# Substitutions in a minibinder against a reactive intermediate/imine deaminase

The target is a reactive intermediate/imine deaminase from Actinomycetes.

Target sequence: MSISDGPLFPPAVRAGEFVYVSGQASVDETGAIVPGTFAEEMHRSIENVRRVLEAKGLTLSDVVKVNAYVHDPADLAEYNRLYPTYFPWPRPARTTITSCLTDAIKFELDVVAHPSRR

Starting binder sequence: MSEKELENFERDAGLVLDTVINNARERGYSDEEILKIALMMAEIYLAGLKKGEDAYYEMVQELQEIIARR

In silico complex, binder last:
Amino acid sequence: MSISDGPLFPPAVRAGEFVYVSGQASVDETGAIVPGTFAEEMHRSIENVRRVLEAKGLTLSDVVKVNAYVHDPADLAEYNRLYPTYFPWPRPARTTITSCLTDAIKFELDVVAHPSRR
Amino acid sequence: MSEKELENFERDAGLVLDTVINNARERGYSDEEILKIALMMAEIYLAGLKKGEDAYYEMVQELQEIIARR
Repeated sequence: MSISDGPLFPPAVRAGEFVYVSGQASVDETGAIVPGTFAEEMHRSIENVRRVLEAKGLTLSDVVKVNAYVHDPADLAEYNRLYPTYFPWPRPARTTITSCLTDAIKFELDVVAHPSRR
Repeated sequence: MSEKELENFERDAGLVLDTVINNARERGYSDEEILKIALMMAEIYLAGLKKGEDAYYEMVQELQEIIARR
């Protein structure tokens, strides 16, 4: 099923000063899945979050909560090894859930961001 | 490090470099400062080849803490 044509949900919603970013996975600008290694999918997913935040005038360093979804629990070690590269400081609150995605994607995340004192 | 592990490390290091540079741009570093960061990342990569992946990621985190203090 393709949902690339419909606005079932926006990429992000602003509520007060908080910005809530919808789940981002390894997709290109048309919404097509781009499969890869776990690292490649994690990278593309988080870079998609970066792009959504940029459109709202925010950066990854403005993220205060990460909800991460890792398809295969065997990827948790790699996930934790790579994660600080994206969120080195300040560190957001984090929840990680495994075994919750389809076989089509290895990683997805959603975030909450708040404009820090810039 | 096995040949397969080296190939994975090289690919992953490319993604890490991209991320560090993007984070630095968001913090307002100039093009000249970005070049210096990229050169430091190259040195960190070479050190990681000798000392192992854990040392590589530790050095990357140290650099990113410096970048973040801006």

Every structure and outcome here is computed, and nothing said about binding comes from measurement.

1. What happens when the starting binder changes arginine 11 to methionine, valine 20 to alanine, glutamate 26 to aspartate and glutamine 61 to glutamate? The combination is predicted to be advantageous and becomes the incumbent, the design on which the next step builds. In the binder's first helix, Met11 rests against target Glu40 without arginine's salt bridge, and Ala20 gives up a faint contact with target Thr85. The shorter Asp26 keeps the salt bridge to target Arg50 but loses a hydrogen bond to the target's Leu60 backbone. In the third helix, Glu61 gains a salt bridge to target Arg91, which may offset these losses, though no substitution can be credited alone.

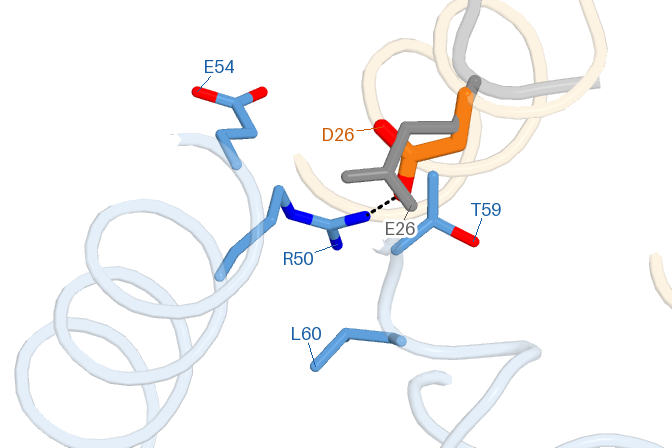
Glutamate 26 to aspartate beside target Arg50, Glu54, Thr59 and Leu60, with the old side chain gray, the new one orange and target residues blue. Here and below, any dashes link polar atoms that lie close in one sampled model; the discussion ignores those that don't recur across predictions.

2. What follows from changing tyrosine 57 to arginine and glutamate 61 to alanine? The pair is predicted to be severely damaging, and no reliable binding arrangement emerges. Binder Tyr57 normally lies against target Arg81, Leu82 and Thr85. Arginine would bring positive charge toward that Arg81, while alanine cannot pair with target Arg91, so either could contribute.

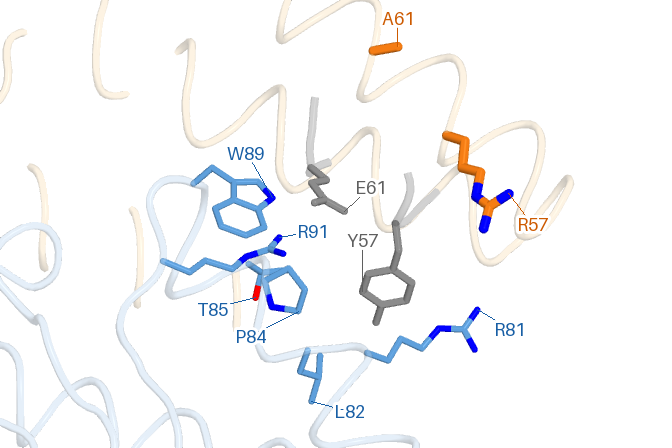
Tyrosine 57 to arginine and glutamate 61 to alanine, overlaid on the incumbent's pose near target Arg81 and Arg91.

3. How does the binder respond to trimming methionine 11 to alanine and leucine 15 to alanine? This is predicted to be very damaging. Binder Leu15 spans target Ala39, Glu40 and His43, whereas Ala15 reaches only the histidine, and Ala11 merely grazes target Glu40. Lost packing along the first helix is the likely cost.

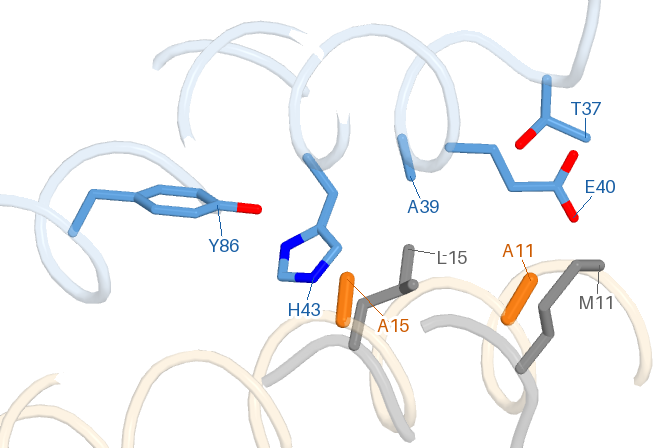
Methionine 11 and leucine 15 to alanine, facing target Ala39, Glu40 and His43.

4. What about aspartate 18 to histidine with asparagine 22 to glutamine? Together they are predicted to be highly damaging, leaving the binder's placement uncertain. In the incumbent, Asp18 hydrogen-bonds to target His43 and Asn22 to target Glu47. Both replacements can form hydrogen bonds, but their greater size may spoil the geometry.

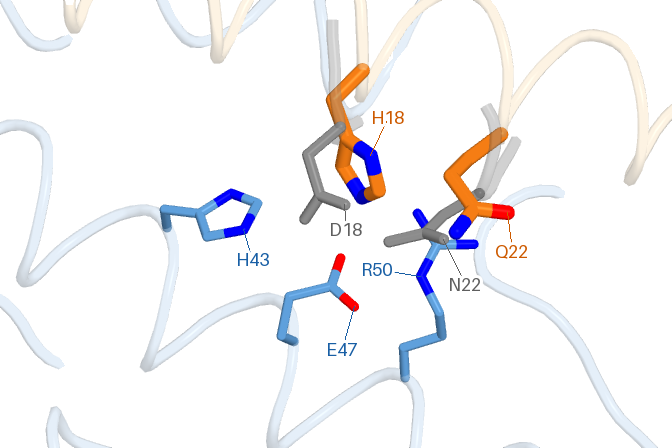
Aspartate 18 to histidine and asparagine 22 to glutamine, with target His43, Glu47 and Arg50.

5. Where do methionine 11 to arginine and glutamate 61 to tyrosine lead? They are predicted to be advantageous, and both pass into the new incumbent. Binder Arg11 recovers its salt bridge with target Glu40. Binder Tyr61 trades the bridge to target Arg91 for packing against the target's Pro84 and Thr85 and a hydrogen bond to its Arg81 backbone, jobs suited to a ring tipped with a hydroxyl. Binder Glu53 also gains a salt bridge to target Arg81. Each substitution's share is unknown.

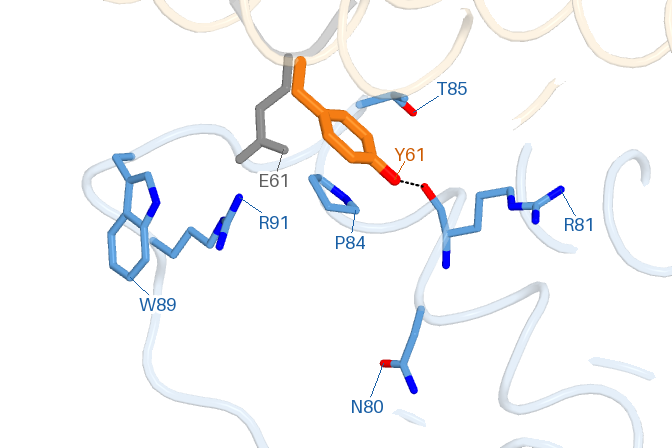
Glutamate 61 to tyrosine among target Arg81, Pro84, Thr85 and Arg91.

6. What comes of aspartate 18 to leucine, threonine 19 to isoleucine, glutamate 53 to aspartate and tyrosine 57 to glutamate? The set is predicted to be severely damaging, with no dependable complex to inspect. Binder Leu18 and Ile19 lack the polar groups with which their predecessors can hydrogen-bond to target His43, and Glu57 removes a ring from beside target Leu82. Binder Asp53 may also fall short of target Arg81.

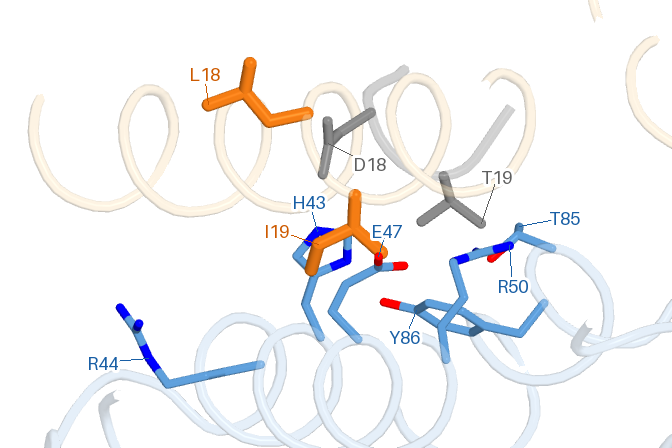
Aspartate 18 to leucine and threonine 19 to isoleucine, overlaid on the incumbent's pose near target His43, Glu47 and Tyr86.

7. How do arginine 11 to glutamine, leucine 15 to serine, threonine 19 to serine and glutamine 64 to threonine fare? They are predicted to be strongly damaging. Binder Gln11 and Ser15 let go of target Glu40, and Ser19 hydrogen-bonds to the target's Thr85 backbone instead of its His43. Binder Thr64 touches that Thr85 but loses glutamine's backbone bond. The smaller side chains seem to loosen both helices' hold.

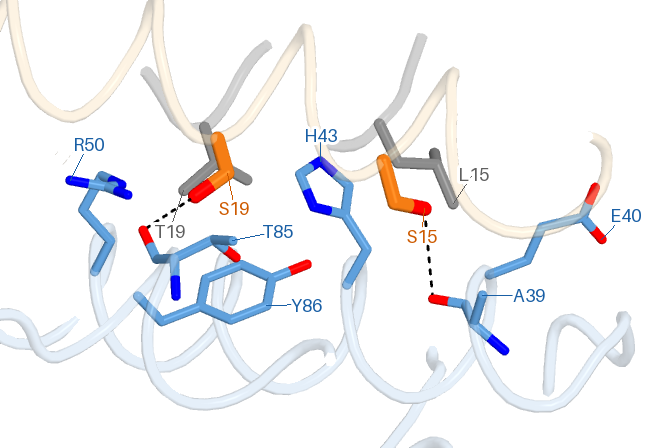
Leucine 15 and threonine 19 to serine, with target Glu40, His43, Thr85 and Tyr86.

8. What is the effect of leucine 15 to tyrosine and glutamate 65 to leucine? It is predicted to be damaging. Binder Tyr15 retains target Glu40 and His43 but loses Ala39, suggesting that shape matters as well as bulk. Binder Leu65 still touches target Trp89, but neither bonds to its backbone nor reaches target Pro88. New contacts with that tryptophan from binder Arg27, Ala68 and Arg69 apparently do not compensate.

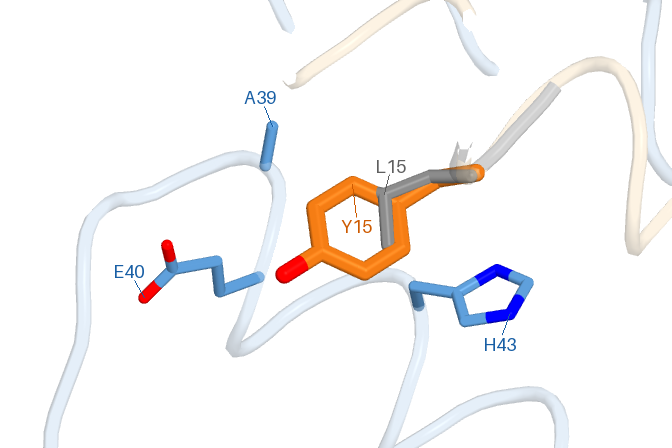
Leucine 15 to tyrosine beside target Ala39, Glu40 and His43.

9. And aspartate 12 to lysine with tyrosine 61 to methionine? These are predicted to be tolerated, about level with the incumbent, which stays. Binder Lys12 turns a like-charge encounter with target Glu78 into a salt bridge. Binder Met61 covers target Pro84, Thr85 and Pro88 but lacks tyrosine's hydrogen bond, and binder Tyr57 and Gln64 lose their packing against that threonine. Gains and losses may cancel.

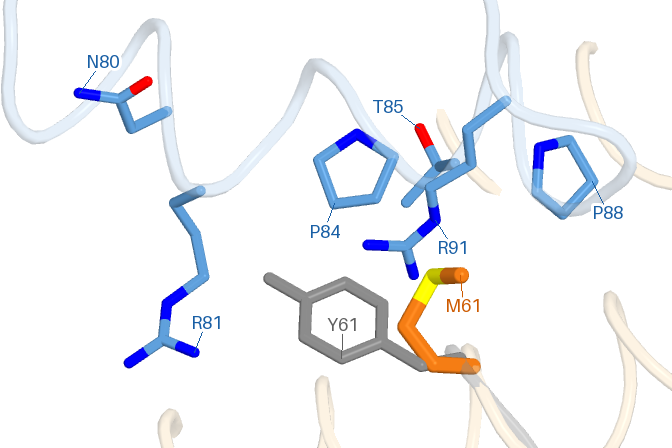
Tyrosine 61 to methionine near target Arg81, Pro84, Thr85 and Pro88.

10. What do threonine 19 to proline and aspartate 26 to glutamate bring? The step is predicted to be very damaging, and the binder cannot be placed with confidence. Proline removes the hydroxyl available to target His43 and tends to break helices. It is the likelier culprit, since the starting binder accommodates Glu26, but the effects are not separated.

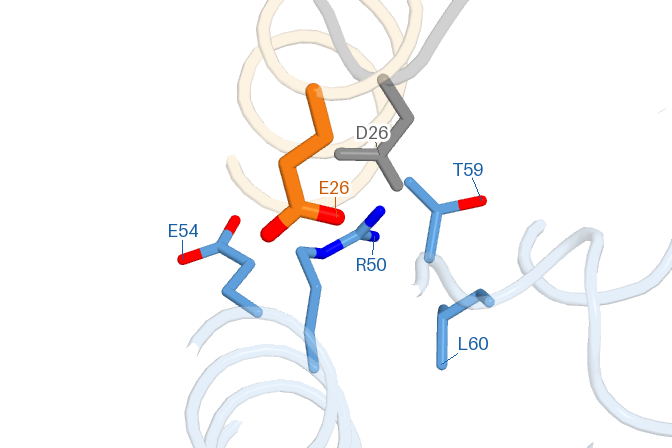
Aspartate 26 to glutamate, overlaid on the incumbent's pose near target Arg50 and Thr59.

11. What happens with leucine 15 to phenylalanine, tyrosine 61 to phenylalanine, glutamine 64 to tyrosine and glutamate 65 to tyrosine? This aromatic set is predicted to be severely damaging and yields no trustworthy arrangement. The incumbent's Tyr61, Gln64 and Glu65 hydrogen-bond to the target backbone at Arg81, Thr85 and Trp89. Removing or displacing their polar groups could break those bonds, and the added rings may crowd the interface.

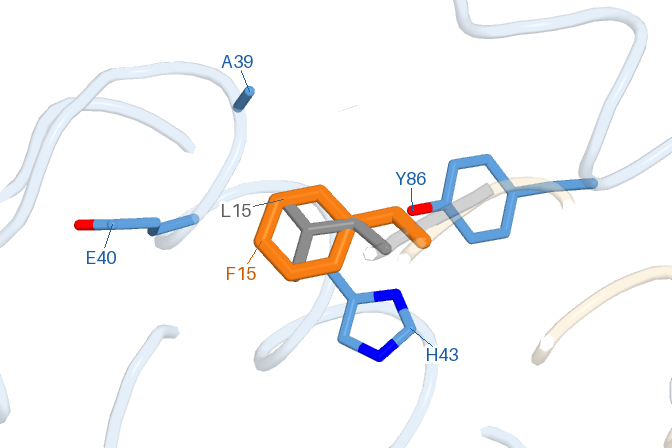
Leucine 15 to phenylalanine with target Ala39, Glu40, His43 and Tyr86.

12. How about serine 2 to lysine, asparagine 22 to arginine, aspartate 26 to glutamate and glutamine 64 to glutamate? The result is predicted to be highly damaging. Binder Lys2, in a loop, makes no lasting contact, while Arg22 and Glu26 form salt bridges with target Glu47 and Arg50, so these contacts do not explain the fall. Perhaps target Thr85 does: binder Glu64 loses the bond to its backbone, and binder Tyr57 and Tyr61 no longer lie against it.

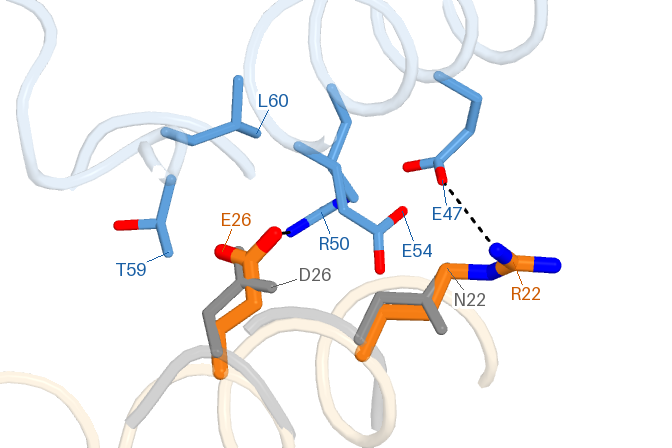
Asparagine 22 to arginine and aspartate 26 to glutamate, facing target Glu47, Arg50 and Thr59.

13. What results from aspartate 26 to serine and aspartate 54 to glutamate? The pair is predicted to be damaging. Binder Ser26 escapes the like charge of target Glu54, but offers target Arg50 a hydrogen bond in place of a salt bridge. The binder's own residue 54 loses a marginal contact with target Arg81, and binder Glu65 loses its bond to the target's Trp89 backbone. The missing charge pair is one plausible cause.

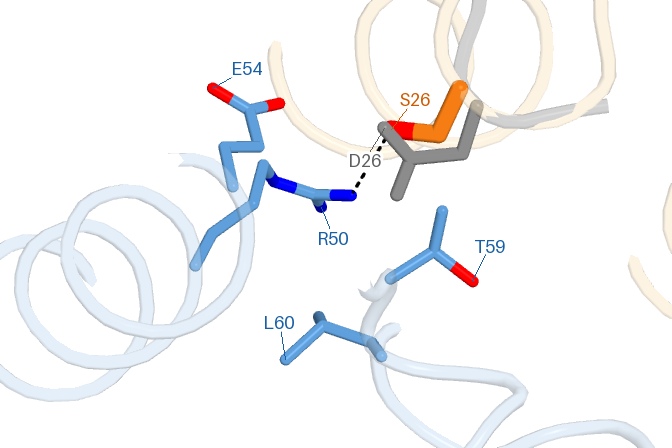
Aspartate 26 to serine beside target Arg50, Glu54 and Thr59.

14. Where do aspartate 18 to asparagine, threonine 19 to glycine, aspartate 26 to glutamate and glutamine 64 to asparagine leave the binder? They are predicted to be strongly damaging, and its position on the target is unresolved. Glycine has no side chain to offer target His43 or Tyr86 and favors helices poorly, while binder Asn64 may be too short to reach the target's Thr85 backbone.

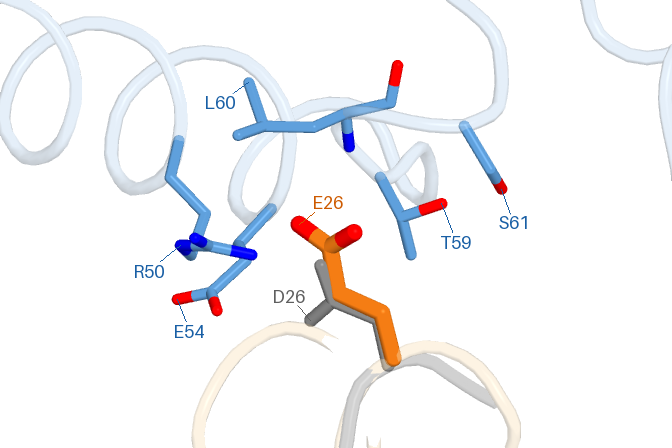
Aspartate 26 to glutamate, overlaid on the incumbent's pose near target Arg50, Thr59 and Ser61.

15. What of tyrosine 57 to phenylalanine and tyrosine 61 to lysine? This step is predicted to be damaging. Binder Phe57 preserves the packing against target Arg81, Leu82 and Thr85. Binder Lys61 keeps only target Pro84, losing the target's Thr85 and the bond to its Arg81 backbone. The contacts therefore point toward position 61, though neither substitution is tested alone.

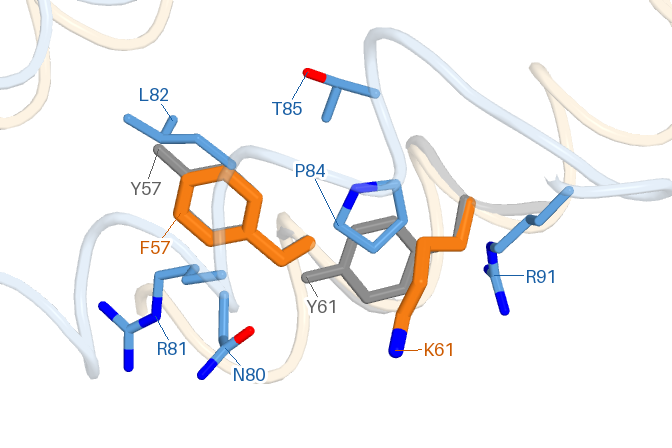
Tyrosine 57 to phenylalanine and tyrosine 61 to lysine, with target Arg81, Leu82, Pro84 and Thr85.

16. How does the design take arginine 27 to isoleucine and tyrosine 61 to serine? These are predicted to be very damaging. Binder residue 27 only brushes target Ser61 in either form. The binder's new Ser61 loses tyrosine's packing and hydrogen bond, and binder Glu65 loses its contact with target Pro88 and its bond to target Trp89. A hydroxyl without a ring's reach seems insufficient here.

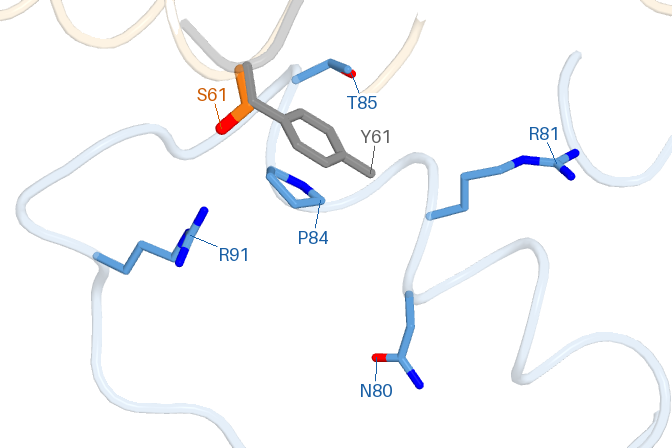
Tyrosine 61 to serine near target Arg81, Pro84, Thr85 and Arg91.

17. What follows from leucine 15 to histidine and tyrosine 57 to proline? The combination is predicted to be severely damaging, with no convincing complex. Histidine puts a polar ring where leucine fits against target Ala39, Glu40 and His43. Proline removes the aromatic surface facing target Arg81 and Leu82 and may kink the third helix.

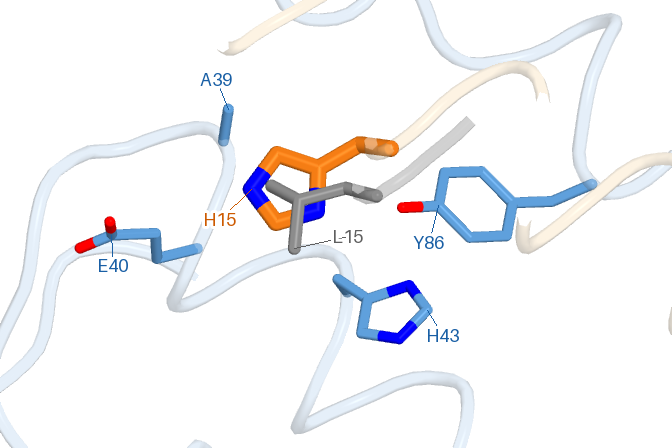
Leucine 15 to histidine beside target Ala39, Glu40, His43 and Tyr86.

The best design overall is the incumbent from step 5, whose changes are predicted to be strongly advantageous over the start, with a confidently modelled interface. It carries valine 20 to alanine, glutamate 26 to aspartate and glutamine 61 to tyrosine, with position 11 back at arginine.

Final binder sequence: MSEKELENFERDAGLVLDTAINNARDRGYSDEEILKIALMMAEIYLAGLKKGEDAYYEMVYELQEIIARR

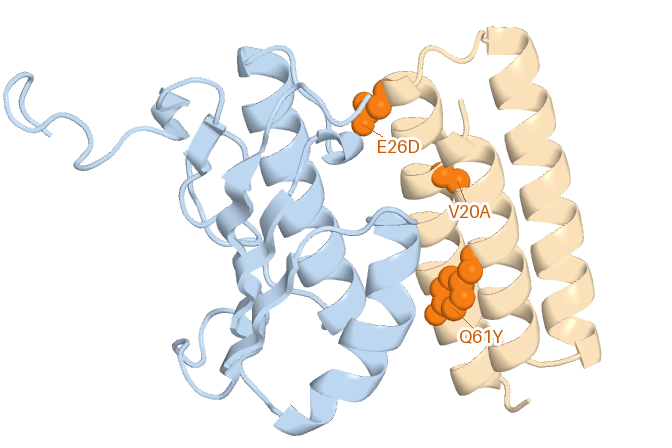
The whole final complex, with the target pale blue, the binder pale orange and side chains that differ from the start as orange spheres.

What, then, does this target want? Every step combines substitutions, so individual preferences are inferences. On the binder's first helix, the predictions favor a medium-sized aliphatic Leu15 against target Ala39, Glu40 and His43, compact polar Asp18, Thr19 and Asn22 bonding to target His43 and Glu47, and an acidic residue 26 facing target Arg50. Position 11 appears to suit a long side chain that reaches target Glu40.

On the third helix, they favor an aromatic residue 57 and a large packing residue 61, tyrosine or possibly methionine, over the target's stretch from Arg81 to Thr85, with binder Gln64 and Glu65 bonding to the target backbone. They disfavor small side chains at binder positions 15 and 61, proline or glycine within the contacting helices, and trading the hydrogen-bonding residues wholesale for hydrophobic bulk.